# Side-chain swaps in a nanobody designed against an ASCH domain protein

The target was an ASCH domain-containing protein from Bacillota, and the sequence used may be just one domain of it. The site was a patch of β-strands bordered by helices and loops, with a mix of nonpolar and charged side chains.

Target sequence: MESTVKVLSLKEPWASLIAFGPKRIETRSWRTRYRGPLYIHASAARPSRSDPHIRELSELLPGREPACGLILCRCLLTGCVPMDEEFLSSMTDPTERLCGEYAPGRFAWLLGDVQVLSEPVPAKGRLGIWTFTLPDSQL

Starting nanobody (VHH): QVQLVESGGGLVQPGGSLRLSCAASRSDLGPLHDGWYRQAPGKERESVASHEGVRHPDYADSVKGRFTISRDNAKNTVYLQMNSLKPEDTAVYYCTTFYLYSNTVSWGQGTQVTVSS

Here is the predicted structure of the unmutated complex.
């Protein structure tokens, strides 16, 4: 028996920061009305080790190599809030700000209930929220 | 850890009203986003209503115009006012809150709402 699931692709290290690290807010330029289970996919793009921002983010994931091309975890998309002036003034956590882009006109996707998959699932990424079929044993 | 405790569920006739409450065990938490979910038997949990603080409410199409989410920060409590209830609203209702202090979603234990003649 198999089920269709919703998947979101992120580059490394941002995907691993959700699965294994402290990131619980995904920042995007577009909103979604979807709420519910969301699988996090690390896209195939390899992170640049020469980028100082990538190095700083990698310090939040000590001893971990990029997990490119894999579905890493299941979470729950519980909210999608616009980044207006009140949001930006109240969301001051330096770790989340390091892990995302906070600017007017963008949206904060609030993630909870992160559950790392026992077996990462290879997949090719797609834009937006995309669908993928998993055996029920992997749900 | 914060505990969320839902209350206010029960048995009500179609067309009736209920007000659900969700009280948090601590007042210093920095709630960013509140939500109500429901789960009927044999179905997955679905989003019913949400808002950021007290702004930008969003509702499932099936409840728009009938349900209203609100928060009283002084009481550290989130509410769901449910009017014009229908049998298809029968479910266990769960509150959630995303907290800035921990960047976590907290869930309540759920409260049963049954709409039946």
């Amino acid at each position: 028996m198999e089920s269709t699931v919703k998947v979101l692709s992120l580059k490394e290290p941002w995907a691993s920061l959700i699965a294994f690290g402290p990131k619980r807010i995904e920042t995007r330029s577009w909103r979604t009305r979807y709420r519910g289970p969301l699988y996090i996919h690390a896209s195939a793009a390899r992170p640049s080790r020469s980028d100082p921002h990538i190095r700083e983010l990698s310090e939040l994931l000590p001893g971990r190599e990029p997990a490119c091309g894999l579905i890493l975890c299941r979470c729950l998309l519980t909210g999608c809030v616009p980044m207006d002036e009140e949001f930006l003034s109240s969301m001051t956590d330096p770790t989340e700000r390091l892990c995302g882009e906070y600017a007017p006109g963008r949206f904060a996707w609030l993630l909870g209930d992160v559950q790392v998959l026992s077996e990462p699932v290879p997949a090719k990424g797609r834009l937006g929220i995309w669908t993928f079929t998993l055996p029920d044993s992997q749900l | 850890q914060v505990q969320l405790v839902e209350s206010g569920g029960g048995l009500v006739q179609p067309g009736g009203s209920l007000r659900l409450s969700c009280a948090a065990s601590r007042s210093d938490l920095g709630p960013l986003h509140d939500g109500w979910y429901r789960q009927a038997p044999g179905k997955e949990r679905e989003s019913v209503a949400s808002h950021e603080g007290v702004r930008h409410p969003d509702y499932a199409d099936s409840v728009k115009g009938r349900f209203t989410i609100s928060r009283d920060n002084a009481k550290n409590t989130v509410y769901l006012q449910m009017n014009s209830l229908k049998p298809e609203d029968t479910a266990v209702y769960y509150c959630t809150t995303f907290y800035l202090y921990s960047n976590t979603v907290s869930w309540g234990q759920g409260t049963q709402v049954t709409v039946s003649s």

Nothing here was measured at the bench: all structures and changes in binding were computed. Numbering runs sequentially along each chain rather than following an antibody scheme. Every swap was made in the binder, and each mutant was built on and compared with the incumbent, meaning the best design up to that point.

## V105→L

The V105→L variant showed better predicted binding and became the incumbent. In CDR3, valine had rested against target T78 and G112, and leucine kept those partners. Glycine has no side chain, so the longer leucine may have filled the space over G112 more fully. The gain came even though framework Y37 lost its hydrogen bond to the backbone of target L77.

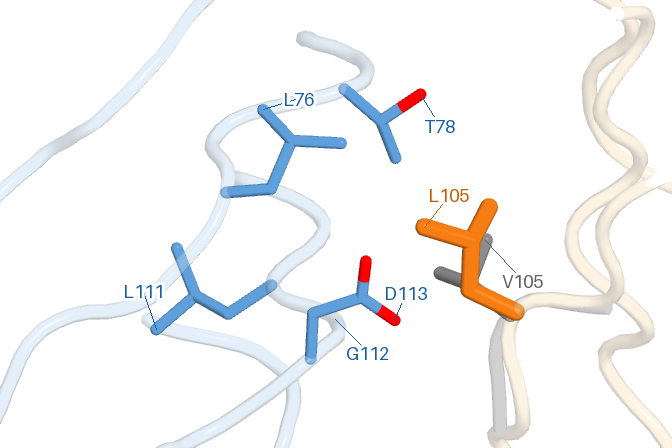
V105→L beside target L76, T78 and G112, with the old side chain in gray, the new one in orange and the target's residues in blue. Throughout, dashed lines are the polar contacts of just the one model drawn; the text follows the consensus of the predictions, so the two can differ.

## F98→L

Put simply, F98→L was predicted to make this binder stick far less tightly, and it was dropped. F98, in CDR3, had lain against target L110. With leucine there was no reliable docked structure, and so no new contacts to inspect. Leucine is still hydrophobic, which suggested that the ring's size or flat shape mattered.

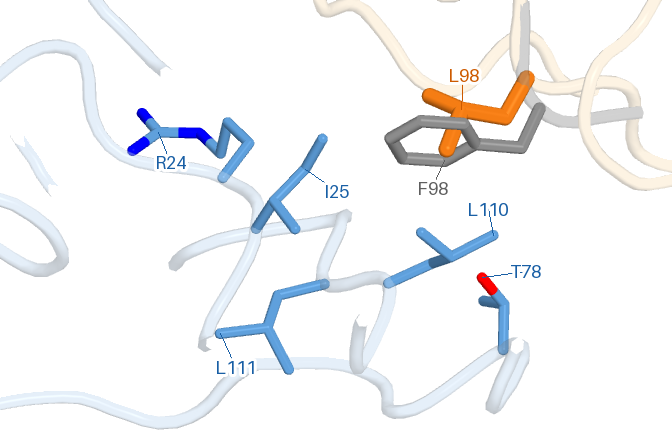
F98→L with target R24, I25 and L110.

## H33→R

Once H33→R was introduced, the binder was expected to hold the target much more loosely, so histidine stayed. This CDR1 residue had hydrogen-bonded to the backbone of target T78 and sat against G79 and L110. The arginine mutant could not be placed with any confidence. A long, charged side chain was probably hard to accommodate against that uncharged stretch of strand.

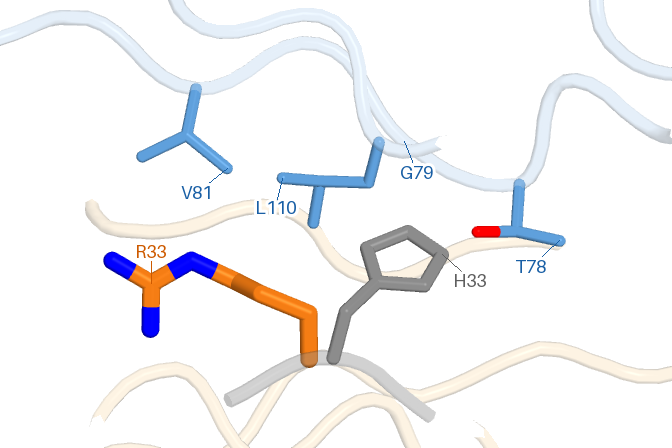
H33→R with target T78, G79, V81 and L110.

## F98→Q

With the binder carrying F98→Q, the modelled complex was less stable, and the swap was rejected. Glutamine put a polar amide where the ring had met target L110, and no dependable binding mode emerged. An amide seems a poor partner for leucine, although the predicted penalty was milder than for F98→L, so polarity alone did not explain this position.

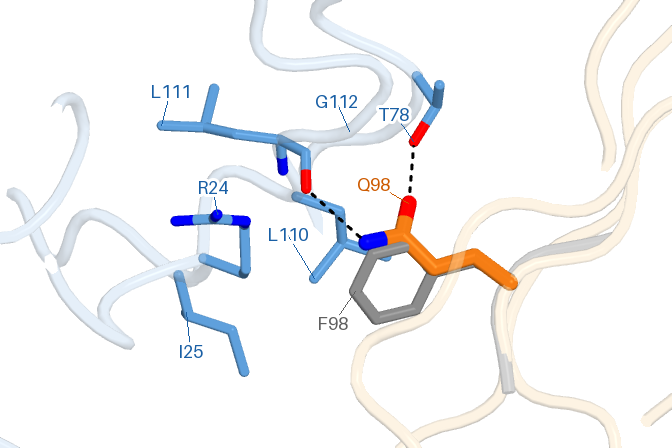
F98→Q with target I25, T78 and L110.

## L100→E

The model estimated that L100→E sharply diminished binding, and the incumbent stood. L100, in CDR3, had nestled against target S90 and M91, whereas the glutamate mutant found no convincing placement. Burying a carboxylate beside methionine is costly, and the acidic residues in that part of the target may have added repulsion.

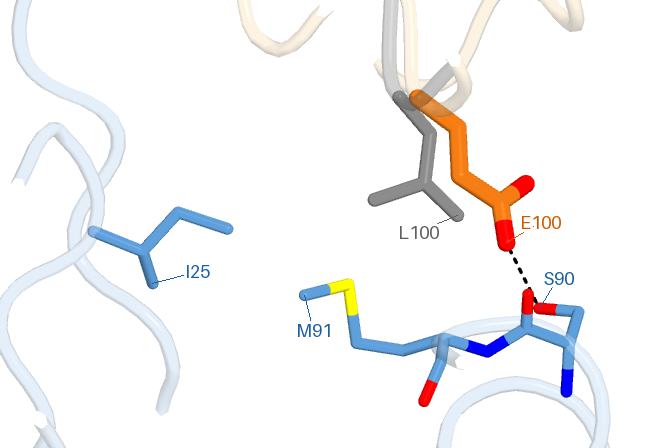
L100→E with target I25, S90 and M91.

## L100→F

With L100→F in place, the binder appeared to match the incumbent in predicted binding, and leucine was retained. The ring left target S90 and M91 for I25, F87 and L110. Meanwhile binder L32 lost its hold on F87 and L110, and binder D58 gained a salt bridge to target R35. Phenylalanine seemed to take over nonpolar surface that L32 had already covered, which could explain the even trade.

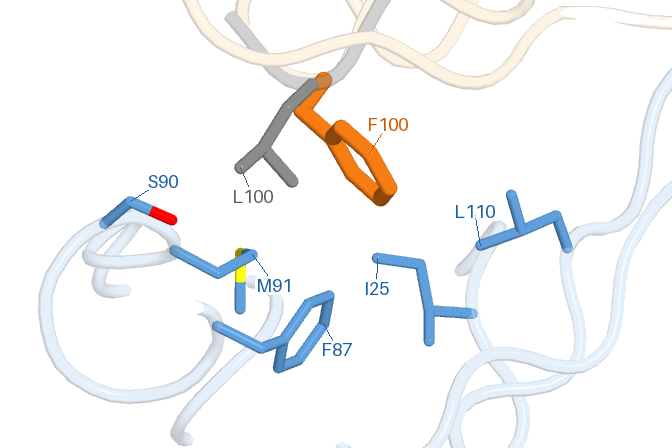
L100→F with target I25, F87, S90, M91 and L110.

## F98→I

The F98→I variant showed far poorer predicted binding and was discarded. The ring's contact with target L110 gave way to a complex too uncertain to interpret. Isoleucine, leucine and glutamine are all smaller than phenylalanine and none is aromatic, so a broad, flat side chain was the likeliest requirement.

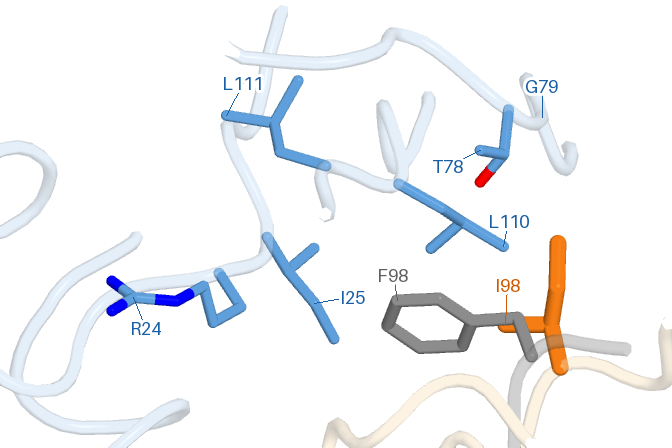
F98→I with target R24, I25 and L110.

## L105→M

L105→M made the binder stick less tightly in the prediction, so leucine remained. Leucine had covered target T78 and G112, but the methionine mutant did not settle into a trustworthy position. Methionine is unbranched and more flexible, and may have fitted this spot less snugly despite being nonpolar.

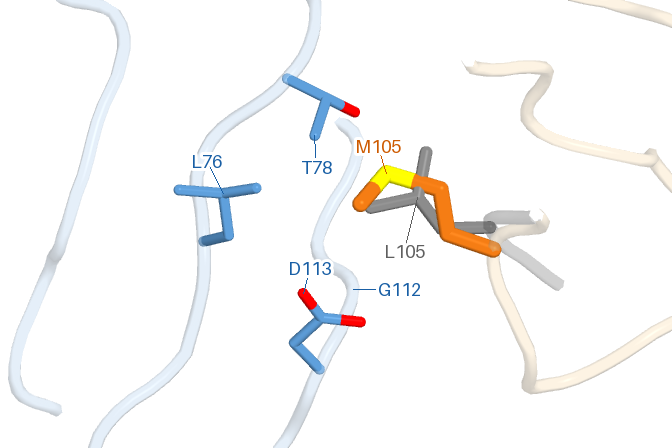
L105→M with target L76, T78, G112 and D113.

## N103→P

Once N103→P was made, the binder was predicted to grip the target more tightly, and this mutant became the incumbent. The CDR3 asparagine had touched target R24 and E96 and hydrogen-bonded to D93 and E96. Proline gave up those bonds and simply leaned on D93 and E96, while binder F98 gained contact with target R24. Exposed hydrogen bonds compete with water and are often worth little, and proline may have more than compensated by stiffening the loop in a useful shape.

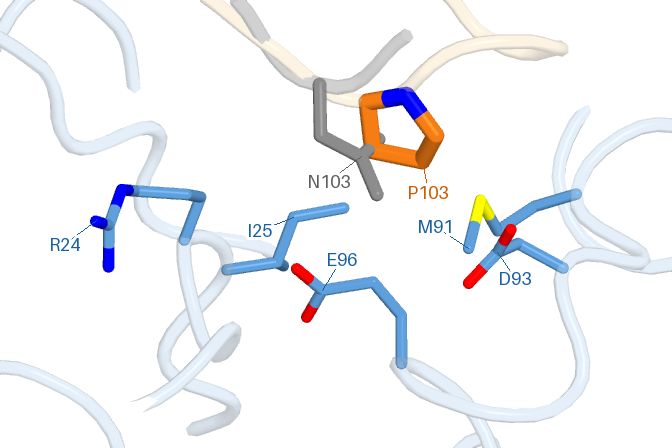
N103→P with target R24, D93 and E96.

## G53→L and T104→S

With G53→L and T104→S together, the computed complex was more stable, and both were carried forward in the new incumbent. Neither position 53 in CDR2 nor position 104 in CDR3 touched the target consistently, before or after. The contacts therefore did not explain the gain. An effect on loop shape was possible, but neither swap was tried alone, so neither could take the credit.

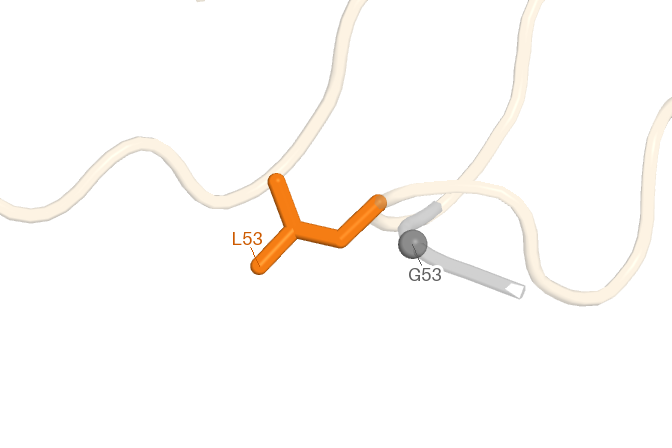
G53→L, with no target residue near enough to be drawn.

## D58→V

By the model's estimate, D58→V greatly weakened binding, and it was not kept. In the incumbent, this CDR2 aspartate formed a salt bridge with target R33. Valine made no lasting contact, and binder R55 also lost its salt bridge to target E86. Removing the charge may have loosened CDR2 more widely.

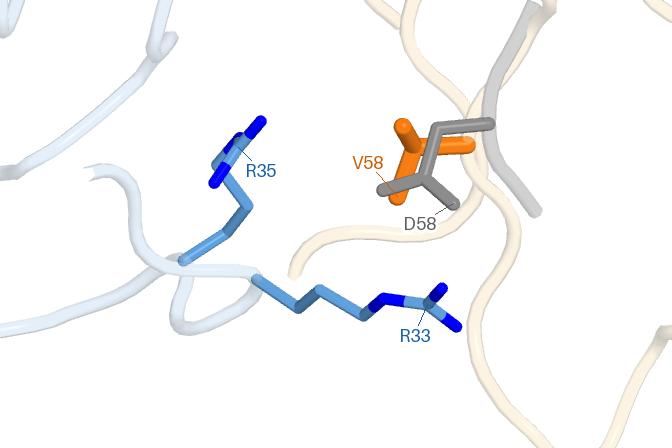
D58→V with target R33 and R35.

## G30→R

With G30→R in place, the binder was predicted to fall far short of the incumbent, so glycine stayed. G30, in CDR1, had made no persistent contact with the target. Arginine only grazed target S90, and binder L100 lost its own contact with that serine. The bulky side chain may have disturbed the packing nearby, or the loop may have needed glycine's backbone freedom.

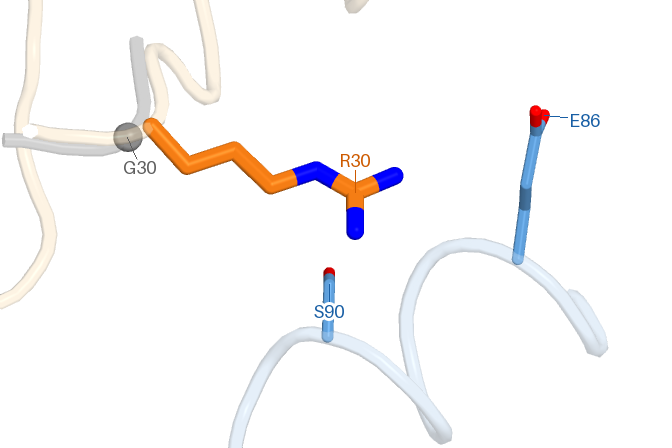
G30→R with target E86 and S90.

## R55→F

The R55→F variant showed much poorer predicted binding and was set aside. R55, in CDR2, had formed salt bridges with target D84 and E86. Phenylalanine instead lay against target R31 and P82, and the whole nanobody shifted.

Binder H33 and Y37 gained hydrogen bonds to the backbone of target T78, and Y37 also pressed against that residue. However, binder L32 came away from target L110, F98 from R24, and L100 from M91. The arginine had apparently helped fix the binder's orientation, and the new contacts did not make up for losing it.

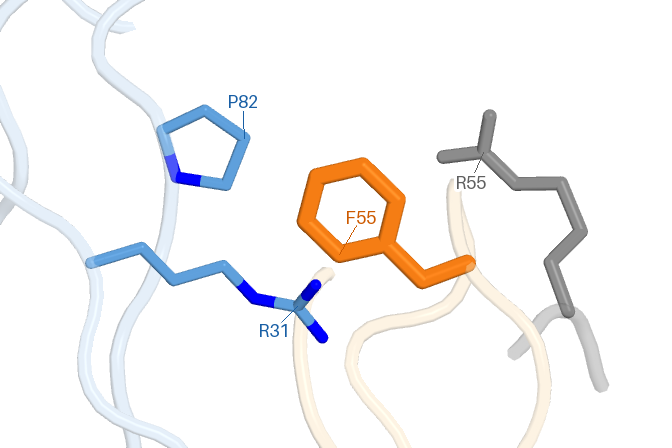
R55→F with target R31 and P82, the old binder overlaid on the new pose.

## H33→M and H56→Y

In short, H33→M with H56→Y was predicted to leave the binder sticking about as before, and the incumbent was unchanged. Methionine in CDR1 traded histidine's contacts with target G79 and L110 for one with T78. In CDR2, H56 had only brushed target P82, and tyrosine had no regular partner.

Binder E52 gained a salt bridge to target R35, a contact with G79 and a hydrogen bond to the backbone of C80, while binder R55 lost its bridge to target E86. Gains and losses may have cancelled, though the two swaps could not be judged separately.

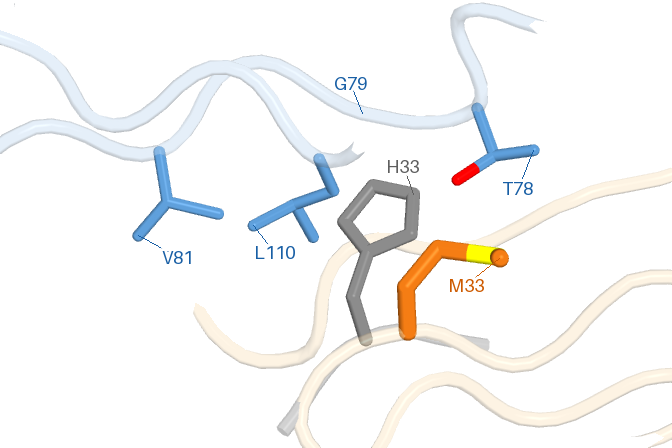
H33→M with target T78, G79, V81 and L110.

## G30→R and D58→V

Once G30→R and D58→V were combined, the binder was expected to bind far more loosely, and the pair was rejected. The incumbent had a salt bridge from D58 to target R33 and no stable contact from G30, while the double mutant gave no credible docking. Each swap had carried a large predicted penalty alone, and neither rescued the other.

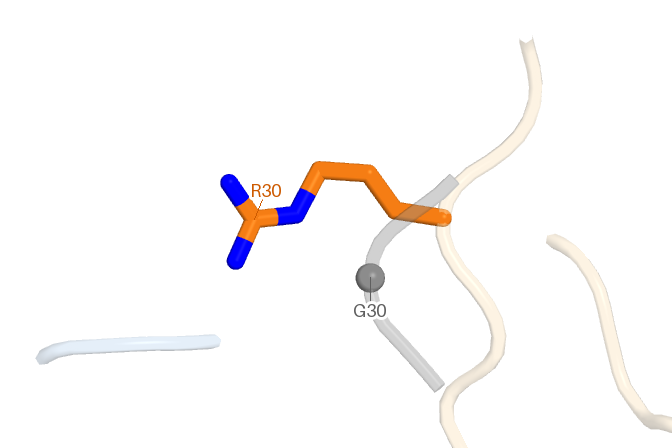
G30→R, with no target residue within drawing range.

## H56→F

With the binder carrying H56→F, the modelled complex was about as stable as before, so histidine was left in place. Histidine had skimmed target P82, and phenylalanine skimmed P82 and D84. This CDR2 position seemed too peripheral for a more hydrophobic ring to add much.

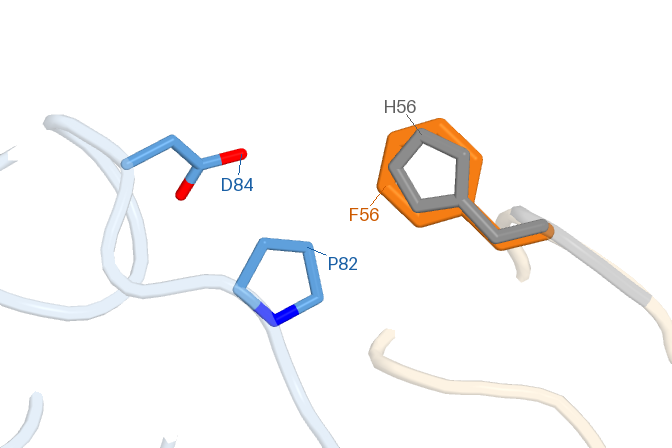
H56→F with target P82 and D84.

## L105→T

The model estimated that L105→T cut binding severely, and leucine was kept. Where leucine had sat firmly on target T78 and G112, threonine made only glancing contact with T78, L111 and G112. Binder Y37 also lost contact with target L76. Threonine is shorter and more polar, and probably covered this patch poorly.

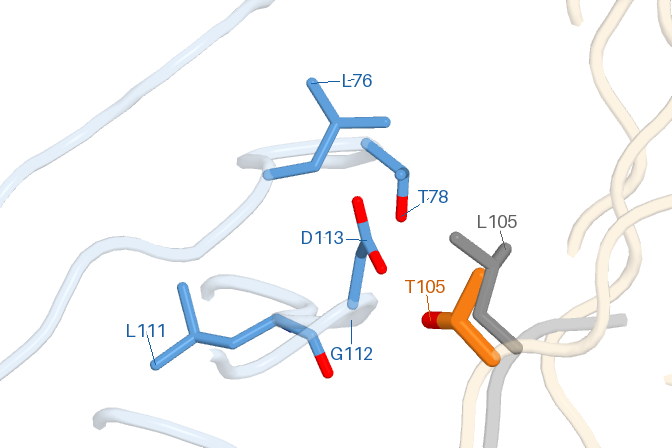
L105→T with target L76, T78, L111 and G112.

## The best design

The best design carried V105→L, N103→P, G53→L and T104→S. Its predicted binding was far better than that of the starting nanobody, although the modelled interface was only moderately certain.

Final sequence: QVQLVESGGGLVQPGGSLRLSCAASRSDLGPLHDGWYRQAPGKERESVASHELVRHPDYADSVKGRFTISRDNAKNTVYLQMNSLKPEDTAVYYCTTFYLYSPSLSWGQGTQVTVSS

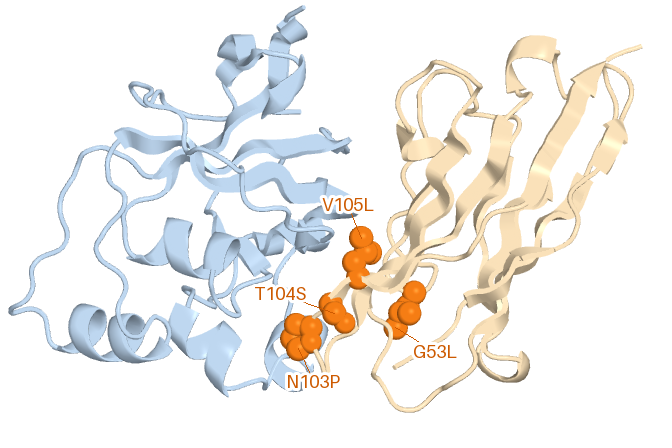
The whole final complex, with the target in pale blue, the binder in pale orange and the side chains that differ from the start as orange spheres.

## What this target wants from a binder

The predictions favored nonpolar coverage of the target's strands and the neighbouring helix, led by CDR3. Position 98 did best as phenylalanine, against target R24, I25 and L110. Position 100 suited a large hydrophobic residue, either leucine or phenylalanine. Position 105 preferred a branched, nonpolar side chain over target T78 and G112, with leucine ahead of valine. Proline was favored over asparagine at 103, and L53 with S104 helped as a pair for reasons the contacts did not reveal.

The predictions also favored keeping complementary charges in CDR2, with R55 facing target D84 and E86, and D58 facing target R33. Binder L32 and H33 added packing around target L110, and framework Y37 and W107 covered target L76, although of these only H33 was varied. Position 56 made little difference when changed to another ring.

The swaps to avoid, by these predictions, were smaller non-aromatic residues at 98, glutamate at 100, methionine or threonine at 105, arginine at 30 or 33, and hydrophobic replacements for the charges at 55 and 58.